Engineer: Which surface of the target does this antibody Fv cover?

Analyst: The target is an HPr domain-containing protein from Eubacteriales. The Fv covers a largely hydrophobic helical patch, along with neighbouring loops and strands. All the structures and binding outcomes here come from computation, not measurement.

Engineer: Here are the sequences, numbered sequentially along each chain.

Target: MQSFKFIVKDPVGFHARPVSKLVQEALAFQSNITLKFFDTSVNLKSIFSVLALAVPTNSQIEIIVDGIDEASAIDHLKKILESL

Starting design: VH: QVQLVESGGGLVQPGGSLRLSCAASGFTLSASVISWVRQAPGKGLEWVSAILPGDDFPYYADSVKGRFTISRDNSKNTLYLQMNSLRAEDTAVYYCARETPSRKRNEYEMVWGQGTLVTVSS VL: QSALTQPASVSGSPGQSITISCTGTSSDILRLGDVSWYQQHPGKAPKLMIYGESSRQSGVSNRFSGSKSGNTASLTISGLQAGDEADYYCSSEDVYQNRVVFGTGTKVEIK

Predicted structure:
């Protein structure tokens, strides 16, 4: 199990376009991937659950990855989030 | 306090059109994931469509794609389902449903309206 | 494309336990998607009982428990009461098609 924290930079926050890309990239990995915002955790592979969080700009999230490919998933998801 | 109220159901002939409304109160519709779910008389639940916050990014079930359009009017805090080319199998009670983001531990809310009946019959 | 299959009905006596199964008809729908369970009494909108496979919604009795193994999810109702007579639906997301799928539904009868 590995995790990292990230601050959402997009002025609109975590909206449908960047989240759709993030979710699609997460689907490539076998690991369980959780997005945590405050006390709420959701499956990062579920676009509906992620968008329901309504994460605003300048908010901190945590990505938690647990599985056989967790190291490569962490590295890839960091790059995707930084490019959004 | 959070409430969803569907309206606009009725009797329509095959090939006809109907627009359903889902009025929201107690929350901001544009910041929510909202779905339409239907239930034919005596049958199970069927997901129809969802609209996502931000970009008005819609998803549809295969059974309705190309015939139904989900939209929202933020000034009226109201969700719509435009139903065209209606068929007998579209006969159902239509619910709107909303996931409520929760910042409390182990809490996840799903709010449903009471439904509106659409009957497609000659 | 994927469907979730449930038994048409399950029955039990007051005070007993019953289990409702929910099985994906293809591949990995329940392996990848989170499972929810809904209760629906006649003429009423559905009520969320269980989310995230095993988490009880606020206000739901601990007599209701959920689990998932492979491509099958289960809802167990212990200490059956008359108020538990209802239709029950499992639900999951098809994460590849970005669609919500409901199970075929199960009628619970108290005998």
């Amino acid at each position: 199990m590995q995790s990292f924290k990230f601050i959402v930079k997009d002025p609109v926050g975590f909206h449908a376009r960047p989240v759709s890309k993030l979710v699609q990239e997460a689907l490539a990995f076998q690991s369980n991937i959780t997005l945590k915002f405050f006390d709420t955790s959701v499956n990062l592979k579920s676009i509906f659950s992620v968008l329901a969080l309504a994460v605003p700009t300048n908010s901190q999230i945590e990505i938690i990855v647990d599985g056989i490919d967790e190291a490569s998933a962490i590295d890839h998801l960091k790059k995707i989030l930084e490019s959004l | 306090q959070v409430q969803l109220v569907e309206s606009g159901g009725g009797l329509v002939q095959p090939g006809g059109s109907l627009r359903l409304s889902c009025a929201a109160s107690g929350f901001t519709l544009s910041a929510s994931v909202i779905s339409w779910v239907r239930q034919a008389p005596g049958k199970g639940l069927e997901w129809v469509s969802a609209i996502l916050p931000g970009d008005d990014f819609p998803y549809y079930a295969d059974s309705v794609k190309g015939r139904f359009t989900i939209s929202r009017d933020n000034s009226k805090n109201t969700l719509y389902l435009q139903m065209n080319s209606l068929r007998a199998e579209d006969t159902a009670v239509y619910y709107c449903a909303r996931e409520t983001p929760s910042r409390k531990r182990n809490e996840y809310e799903m709010v449903w309206g009471q439904g509106t009946l659409v009957t497609v019959s000659s | 494309q994927s469907a979730l299959t449930q038994p048409a009905s399950v029955s039990g006596s007051p005070g007993q336990s019953i289990t409702i199964s929910c099985t994906g008809t293809s591949s990995d729908i329940l392996r990848l998607g989170d499972v929810s369970w809904y209760q629906q009494h006649p003429g009423k909108a559905p009520k969320l009982m269980i989310y995230g496979e095993s988490s009880r919604q606020s206000g739901v009795s601990n007599r209701f428990s959920g689990s998932k193994s492979g491509n099958t999810a289960s809802l167990t109702i212990s200490g059956l009461q008359a108020g538990d007579e209802a239709d029950y639906y499992c639900s999951s997301e098809d994460v590849y098609q970005n669609r919500v799928v409901f199970g075929t539904g199960t009628k619970v009868e108290i005998k």

I'll mark binder residues VH or VL and leave target residues unmarked. How would swapping VH Pro53 to Ala change engagement?

Analyst: Predicted engagement stays about the same. The CDR-H2 proline rests against Leu51, while alanine only grazes His15 and Ala16. That hydrophobic contact seems dispensable, and the starting design remains the current lead.

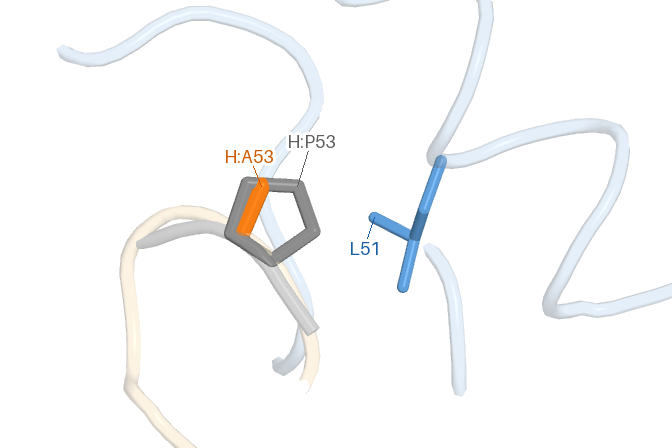
VH Pro53 to Ala beside Leu51, with the old side chain gray, the new one orange and target residues blue. Each close-up shows one of several predicted models, with close polar atoms joined by dashes; some don't hold up in repeat predictions, and the text doesn't count them.

Engineer: Are VH Tyr59 to Phe, VL Glu93 to Asn and VL Asn98 to Ser together likely to hurt the interaction?

Analyst: Yes, they likely hurt it badly. In the lead, VH Tyr59 in CDR-H2 lies against Phe48. In CDR-L3, VL Glu93 hydrogen-bonds to Ser46 and touches Phe48, while VL Asn98 meets Ile47. The mutant has no reliable pose, and I can't separate the three swaps.

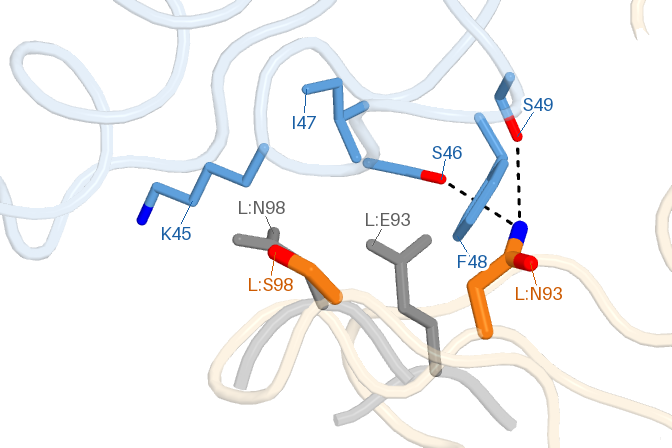
VL Glu93 to Asn and VL Asn98 to Ser, with Ser46, Ile47 and Phe48.

Engineer: Would you expect VH Arg103 to Lys to help?

Analyst: No, predicted engagement seems unaffected. The CDR-H3 arginine leans on Phe37, whereas lysine keeps the charge but finds no lasting contact. That pairing apparently adds little, so the lead stands.

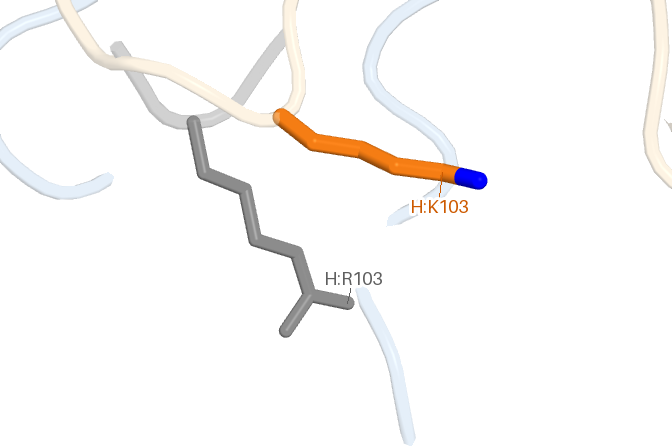
VH Arg103 to Lys, with the old binder overlaid on the new pose and no target residue near enough to draw.

Engineer: Do VL Glu93 to Val and VL Arg99 to Leu make the binder stickier?

Analyst: No, far less sticky in the prediction. Valine cannot make the glutamate's side-chain hydrogen bond to Ser46, while VL Arg99, also in CDR-L3, only brushes Phe48 to begin with. Again no dependable pose emerges, which casts suspicion on the position these two mutants share.

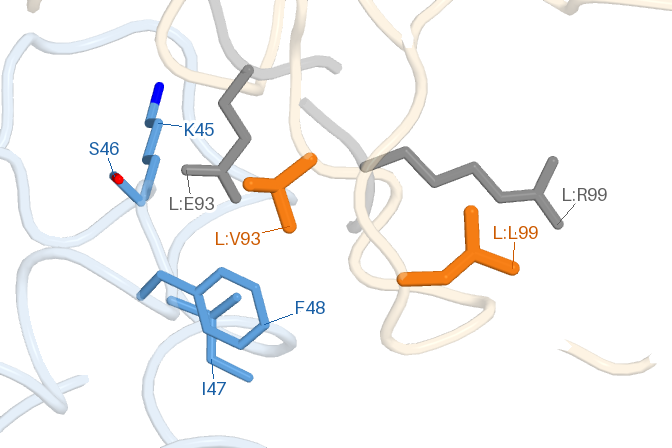
VL Glu93 to Val and VL Arg99 to Leu, with Ser46, Ile47 and Phe48.

Engineer: How would VH Asp55 to Asn with VH Arg105 to Lys change engagement?

Analyst: They leave modelled engagement roughly unchanged. The CDR-H2 aspartate touches Ala16 and hydrogen-bonds to His15 and the Arg17 backbone, while neutral asparagine holds none of these. In CDR-H3, arginine and lysine alike just skim Asp39. Those hydrogen bonds seem worth little, perhaps because water can replace them. The lead stays.

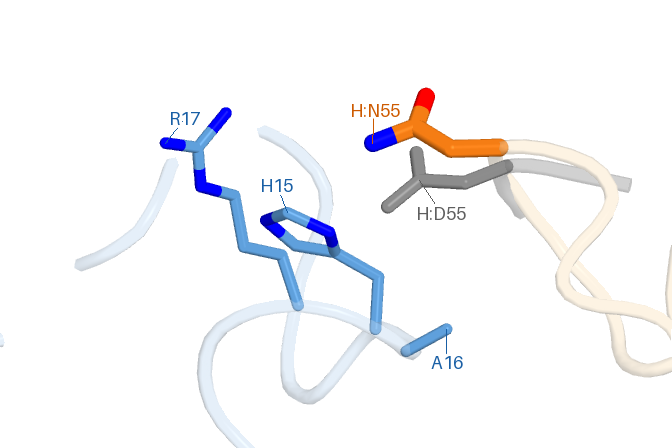
VH Asp55 to Asn, with His15, Ala16 and Arg17.

Engineer: Is VL Glu93 to Arg alone likely to hurt?

Analyst: Yes, the predicted loss is severe. A longer, positive side chain replaces the hydrogen-bond acceptor at Ser46, and the pose becomes uncertain. This isolates the position. Since the asparagine and valine mutants also fare badly, I infer that the site needs glutamate's reach and carboxylate.

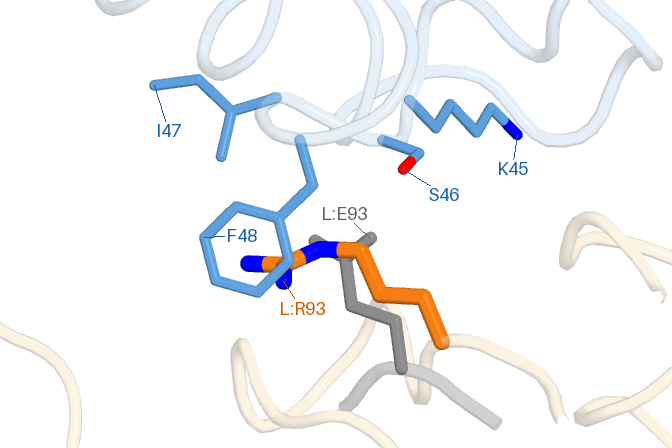
VL Glu93 to Arg, with Lys45, Ser46, Ile47 and Phe48.

Engineer: Would you expect VH Ser102 to Asn to help?

Analyst: No, computed engagement hardly moves. The CDR-H3 serine makes a backbone hydrogen bond with Thr40. The larger asparagine has no stable contact, and VH Pro101 slips off Ala52. This edge seems forgiving, and the lead is unchanged.

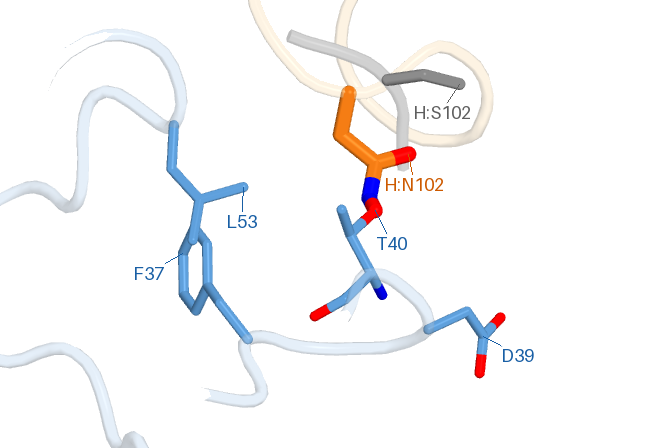
VH Ser102 to Asn, with Phe37, Asp39, Thr40 and Leu53.

Engineer: Do VL Leu32 to His, VL Asn98 to Glu and VL Arg99 to Gln make it stickier?

Analyst: Yes, it is predicted to be much stickier. In CDR-L1, histidine keeps leucine's backbone hydrogen bond with Asn43 and adds contacts with Leu27 and Lys45. The glutamate still meets Ile47 but also reaches Ser20 for a hydrogen bond. Glutamine, like arginine, scarcely meets Phe48.

Nearby, VL Asp34 gains a hydrogen bond to Asn43 and VL Glu93 gains one to the Ile47 backbone, though CDR-H2 loses some packing. The richer polar network may explain the gain, but no single swap can take credit. This mutant becomes the current lead.

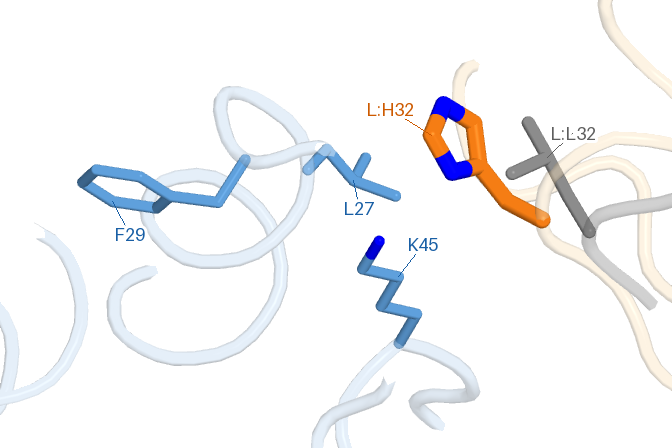
VL Leu32 to His, with Leu27, Phe29 and Lys45.

Engineer: How would VH Gly54 to Phe change engagement?

Analyst: It strengthens predicted engagement. Glycine, with no side chain, barely reaches Val12 from CDR-H2. The new ring settles against Ala54 and Val55 of the target, probably covering exposed hydrophobic surface. Although VH Leu52 loses contact with Phe48, this is the new lead.

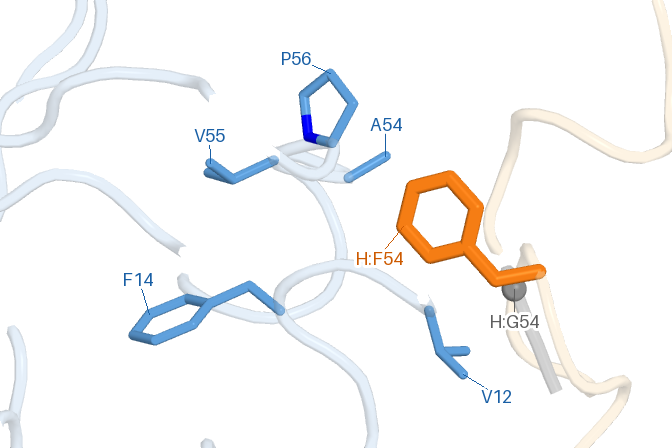
VH Gly54 to Phe, with Val12, Phe14, Ala54, Val55 and Pro56.

Engineer: Are VH Ala31 to Phe and VL Glu98 to Asp likely to hurt?

Analyst: Yes, they likely hurt a great deal. In CDR-H1, phenylalanine only grazes Ala54, as alanine does. Aspartate keeps glutamate's charge but is one carbon shorter, and it loses the Ser20 hydrogen bond and most contact with Ile47. VL Val95 also loses a backbone hydrogen bond with Gln24. Lost reach is a plausible cause, though the bulky ring may contribute. We keep the lead.

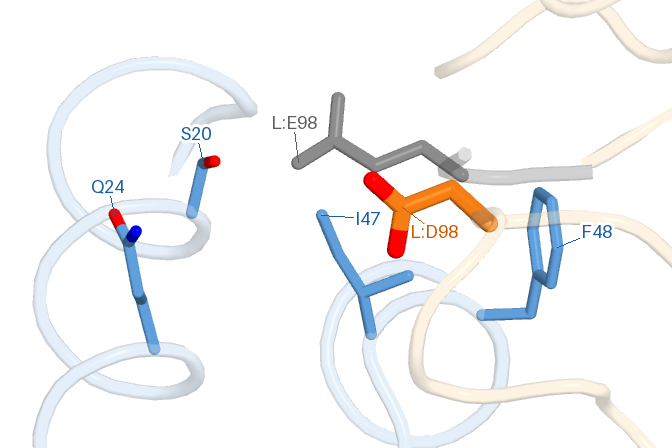
VL Glu98 to Asp, with Ser20, Gln24, Ile47 and Phe48.

Engineer: Would you expect VH Phe57 to Leu, VL Tyr96 to Arg and VL Glu98 to Leu to help?

Analyst: No, they should hinder engagement sharply in the model. In CDR-H2, leucine preserves the Ala16 contact. In CDR-L3, arginine largely gives up tyrosine's packing against Leu27, and the other leucine cannot hydrogen-bond to Ser20 and barely meets Ile47. Both mutants that remove VL Glu98 suffer, which suggests it matters, though neither isolates it. The lead holds.

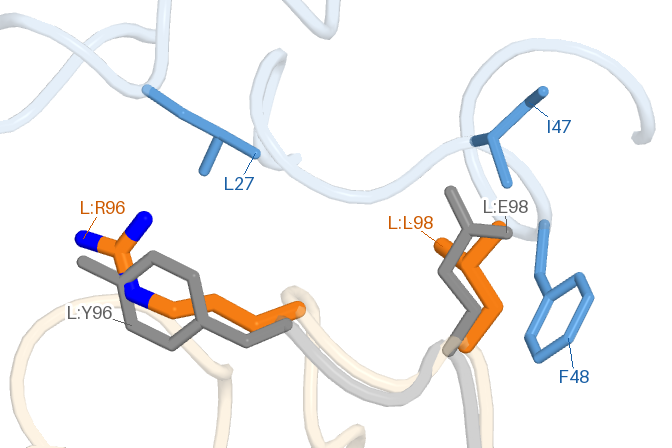
VL Glu98 to Leu and VL Tyr96 to Arg, with Leu27, Ile47 and Phe48, the old binder overlaid on the new pose.

Engineer: Do VH Leu52 to Val and VH Asp55 to Gly make it stickier?

Analyst: Yes, stickier by prediction. Valine keeps leucine's contact with Leu51 and trades Ala16 for Phe48. The aspartate only skims the target in this lead, and glycine makes no steady contact. Meanwhile VH Phe54 extends its contacts to Gly13, Phe14 and His15. Smaller neighbours may let that ring seat more fully. Both swaps go into the new lead.

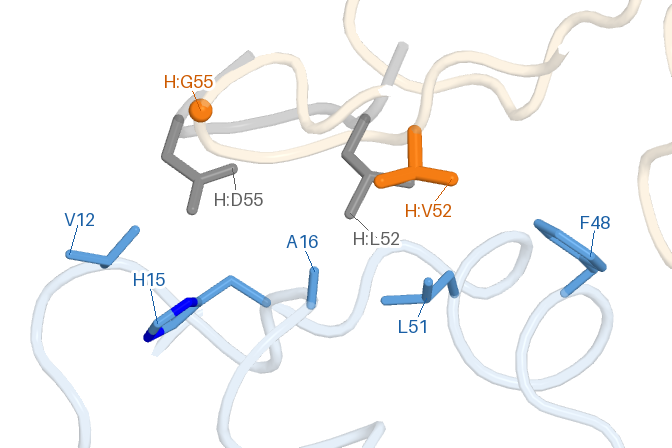
VH Leu52 to Val and VH Asp55 to Gly, with His15, Ala16, Phe48 and Leu51.

Engineer: How would VH Pro101 to Ile, VH Asn106 to Ser and VL Val95 to Thr change engagement?

Analyst: Predicted engagement is about level. In CDR-H3, isoleucine keeps proline's contacts with Ala52 and Leu53 but loses Thr40 and Val42. Serine hydrogen-bonds to the backbone of Asp39, where asparagine uses that of Ser41. In CDR-L3, threonine retains valine's contacts with Gln24 and Leu27 and adds a hydrogen bond to the Lys45 backbone. Gains and losses may cancel, and the lead stays.

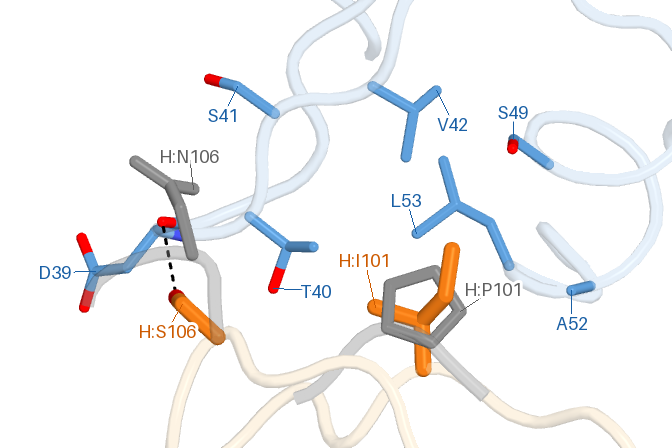
VH Pro101 to Ile and VH Asn106 to Ser, with Asp39, Ser41, Val42, Ala52 and Leu53.

Engineer: Is VL Asp34 to Gly with VL Val95 to Thr likely to hurt?

Analyst: No, the modelled interaction probably stays the same. Glycine gives up the CDR-L1 aspartate's hydrogen bond and packing with Asn43, while threonine's hydroxyl again allows a bond to the Lys45 backbone. Either they offset each other or neither matters much. Neither is carried forward.

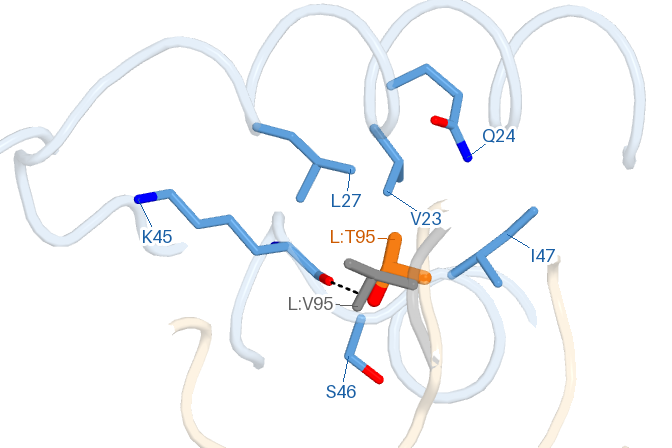
VL Val95 to Thr, with Gln24, Leu27 and Lys45.

Engineer: Would you expect VL Gly33 to Arg to help?

Analyst: No, engagement looks much the same in the prediction. This CDR-L1 glycine barely meets Asn43. Arginine merely brushes that residue, Leu27 and Lys45, while VL His32 loses its packing on Leu27. There seems to be room but little to grip, so the lead stands.

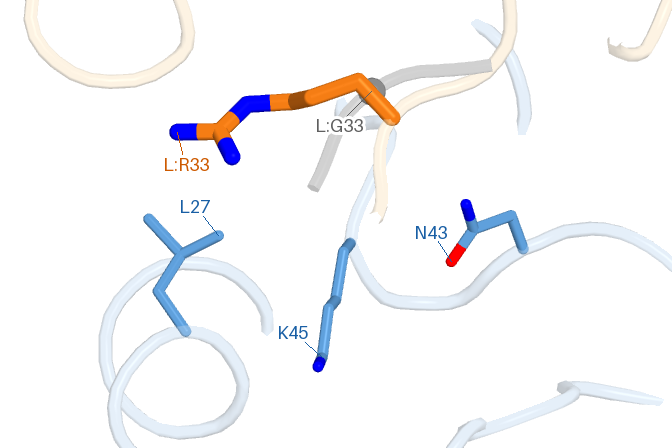
VL Gly33 to Arg, with Leu27, Asn43 and Lys45.

Engineer: Does VH Pro53 to Arg make it stickier?

Analyst: No, it is predicted to be less sticky. Both residues touch Ala54, but the mutant loses the contact between VH Val52 and Phe48. Alanine is tolerated here in the starting design, so arginine's bulk or charge is a likelier cause than the missing proline ring. The lead is retained.

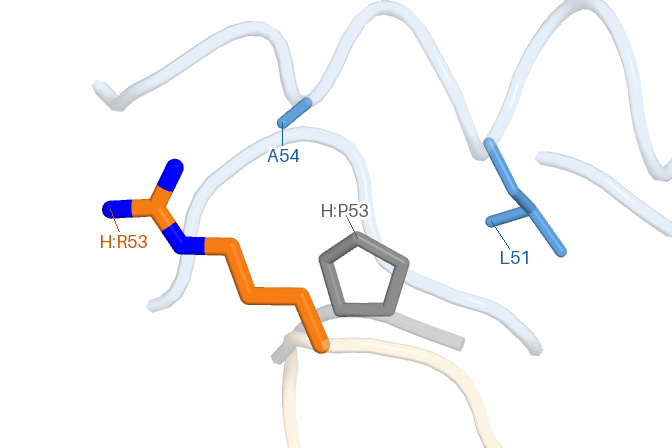
VH Pro53 to Arg, with Leu51 and Ala54.

Engineer: Which design is best overall?

Analyst: The current lead, which has a confidently modelled interface and is predicted to bind far better than the start. It carries VH Leu52 to Val, VH Gly54 to Phe, VH Asp55 to Gly, VL Leu32 to His, VL Asn98 to Glu and VL Arg99 to Gln.

Its sequence is: VH: QVQLVESGGGLVQPGGSLRLSCAASGFTLSASVISWVRQAPGKGLEWVSAIVPFGDFPYYADSVKGRFTISRDNSKNTLYLQMNSLRAEDTAVYYCARETPSRKRNEYEMVWGQGTLVTVSS VL: QSALTQPASVSGSPGQSITISCTGTSSDILRHGDVSWYQQHPGKAPKLMIYGESSRQSGVSNRFSGSKSGNTASLTISGLQAGDEADYYCSSEDVYQEQVVFGTGTKVEIK

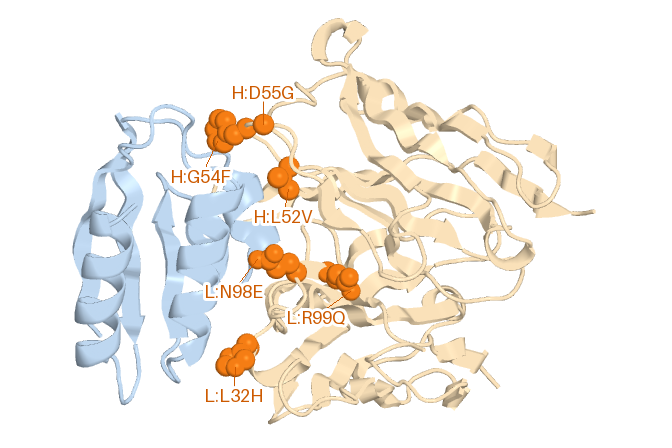
The final complex, with the target pale blue, the binder pale orange and side chains that differ from the start as orange spheres.

Engineer: So what does this target want from a binder?

Analyst: The predictions favor hydrophobic cover flanked by well-placed hydrogen bonds. The clearest requirement is VL Glu93, which bonds to Ser46 and the backbone of Ile47 and Phe48. With less certainty, they favor VL Glu98 reaching Ser20, and VL His32 and VL Tyr96 against Leu27.

On the other chain, they favor the aromatic VH Phe54 between the Gly13 to His15 loop and Ala54 and Val55, with the compact VH Val52 on Phe48 and Leu51 and a glycine at VH position 55. VH positions 102 and 103 and VL position 33 look tolerant. The predictions argue against replacing VL Glu93, shortening VL Glu98 or making it hydrophobic, and putting a large, charged side chain at VH position 53.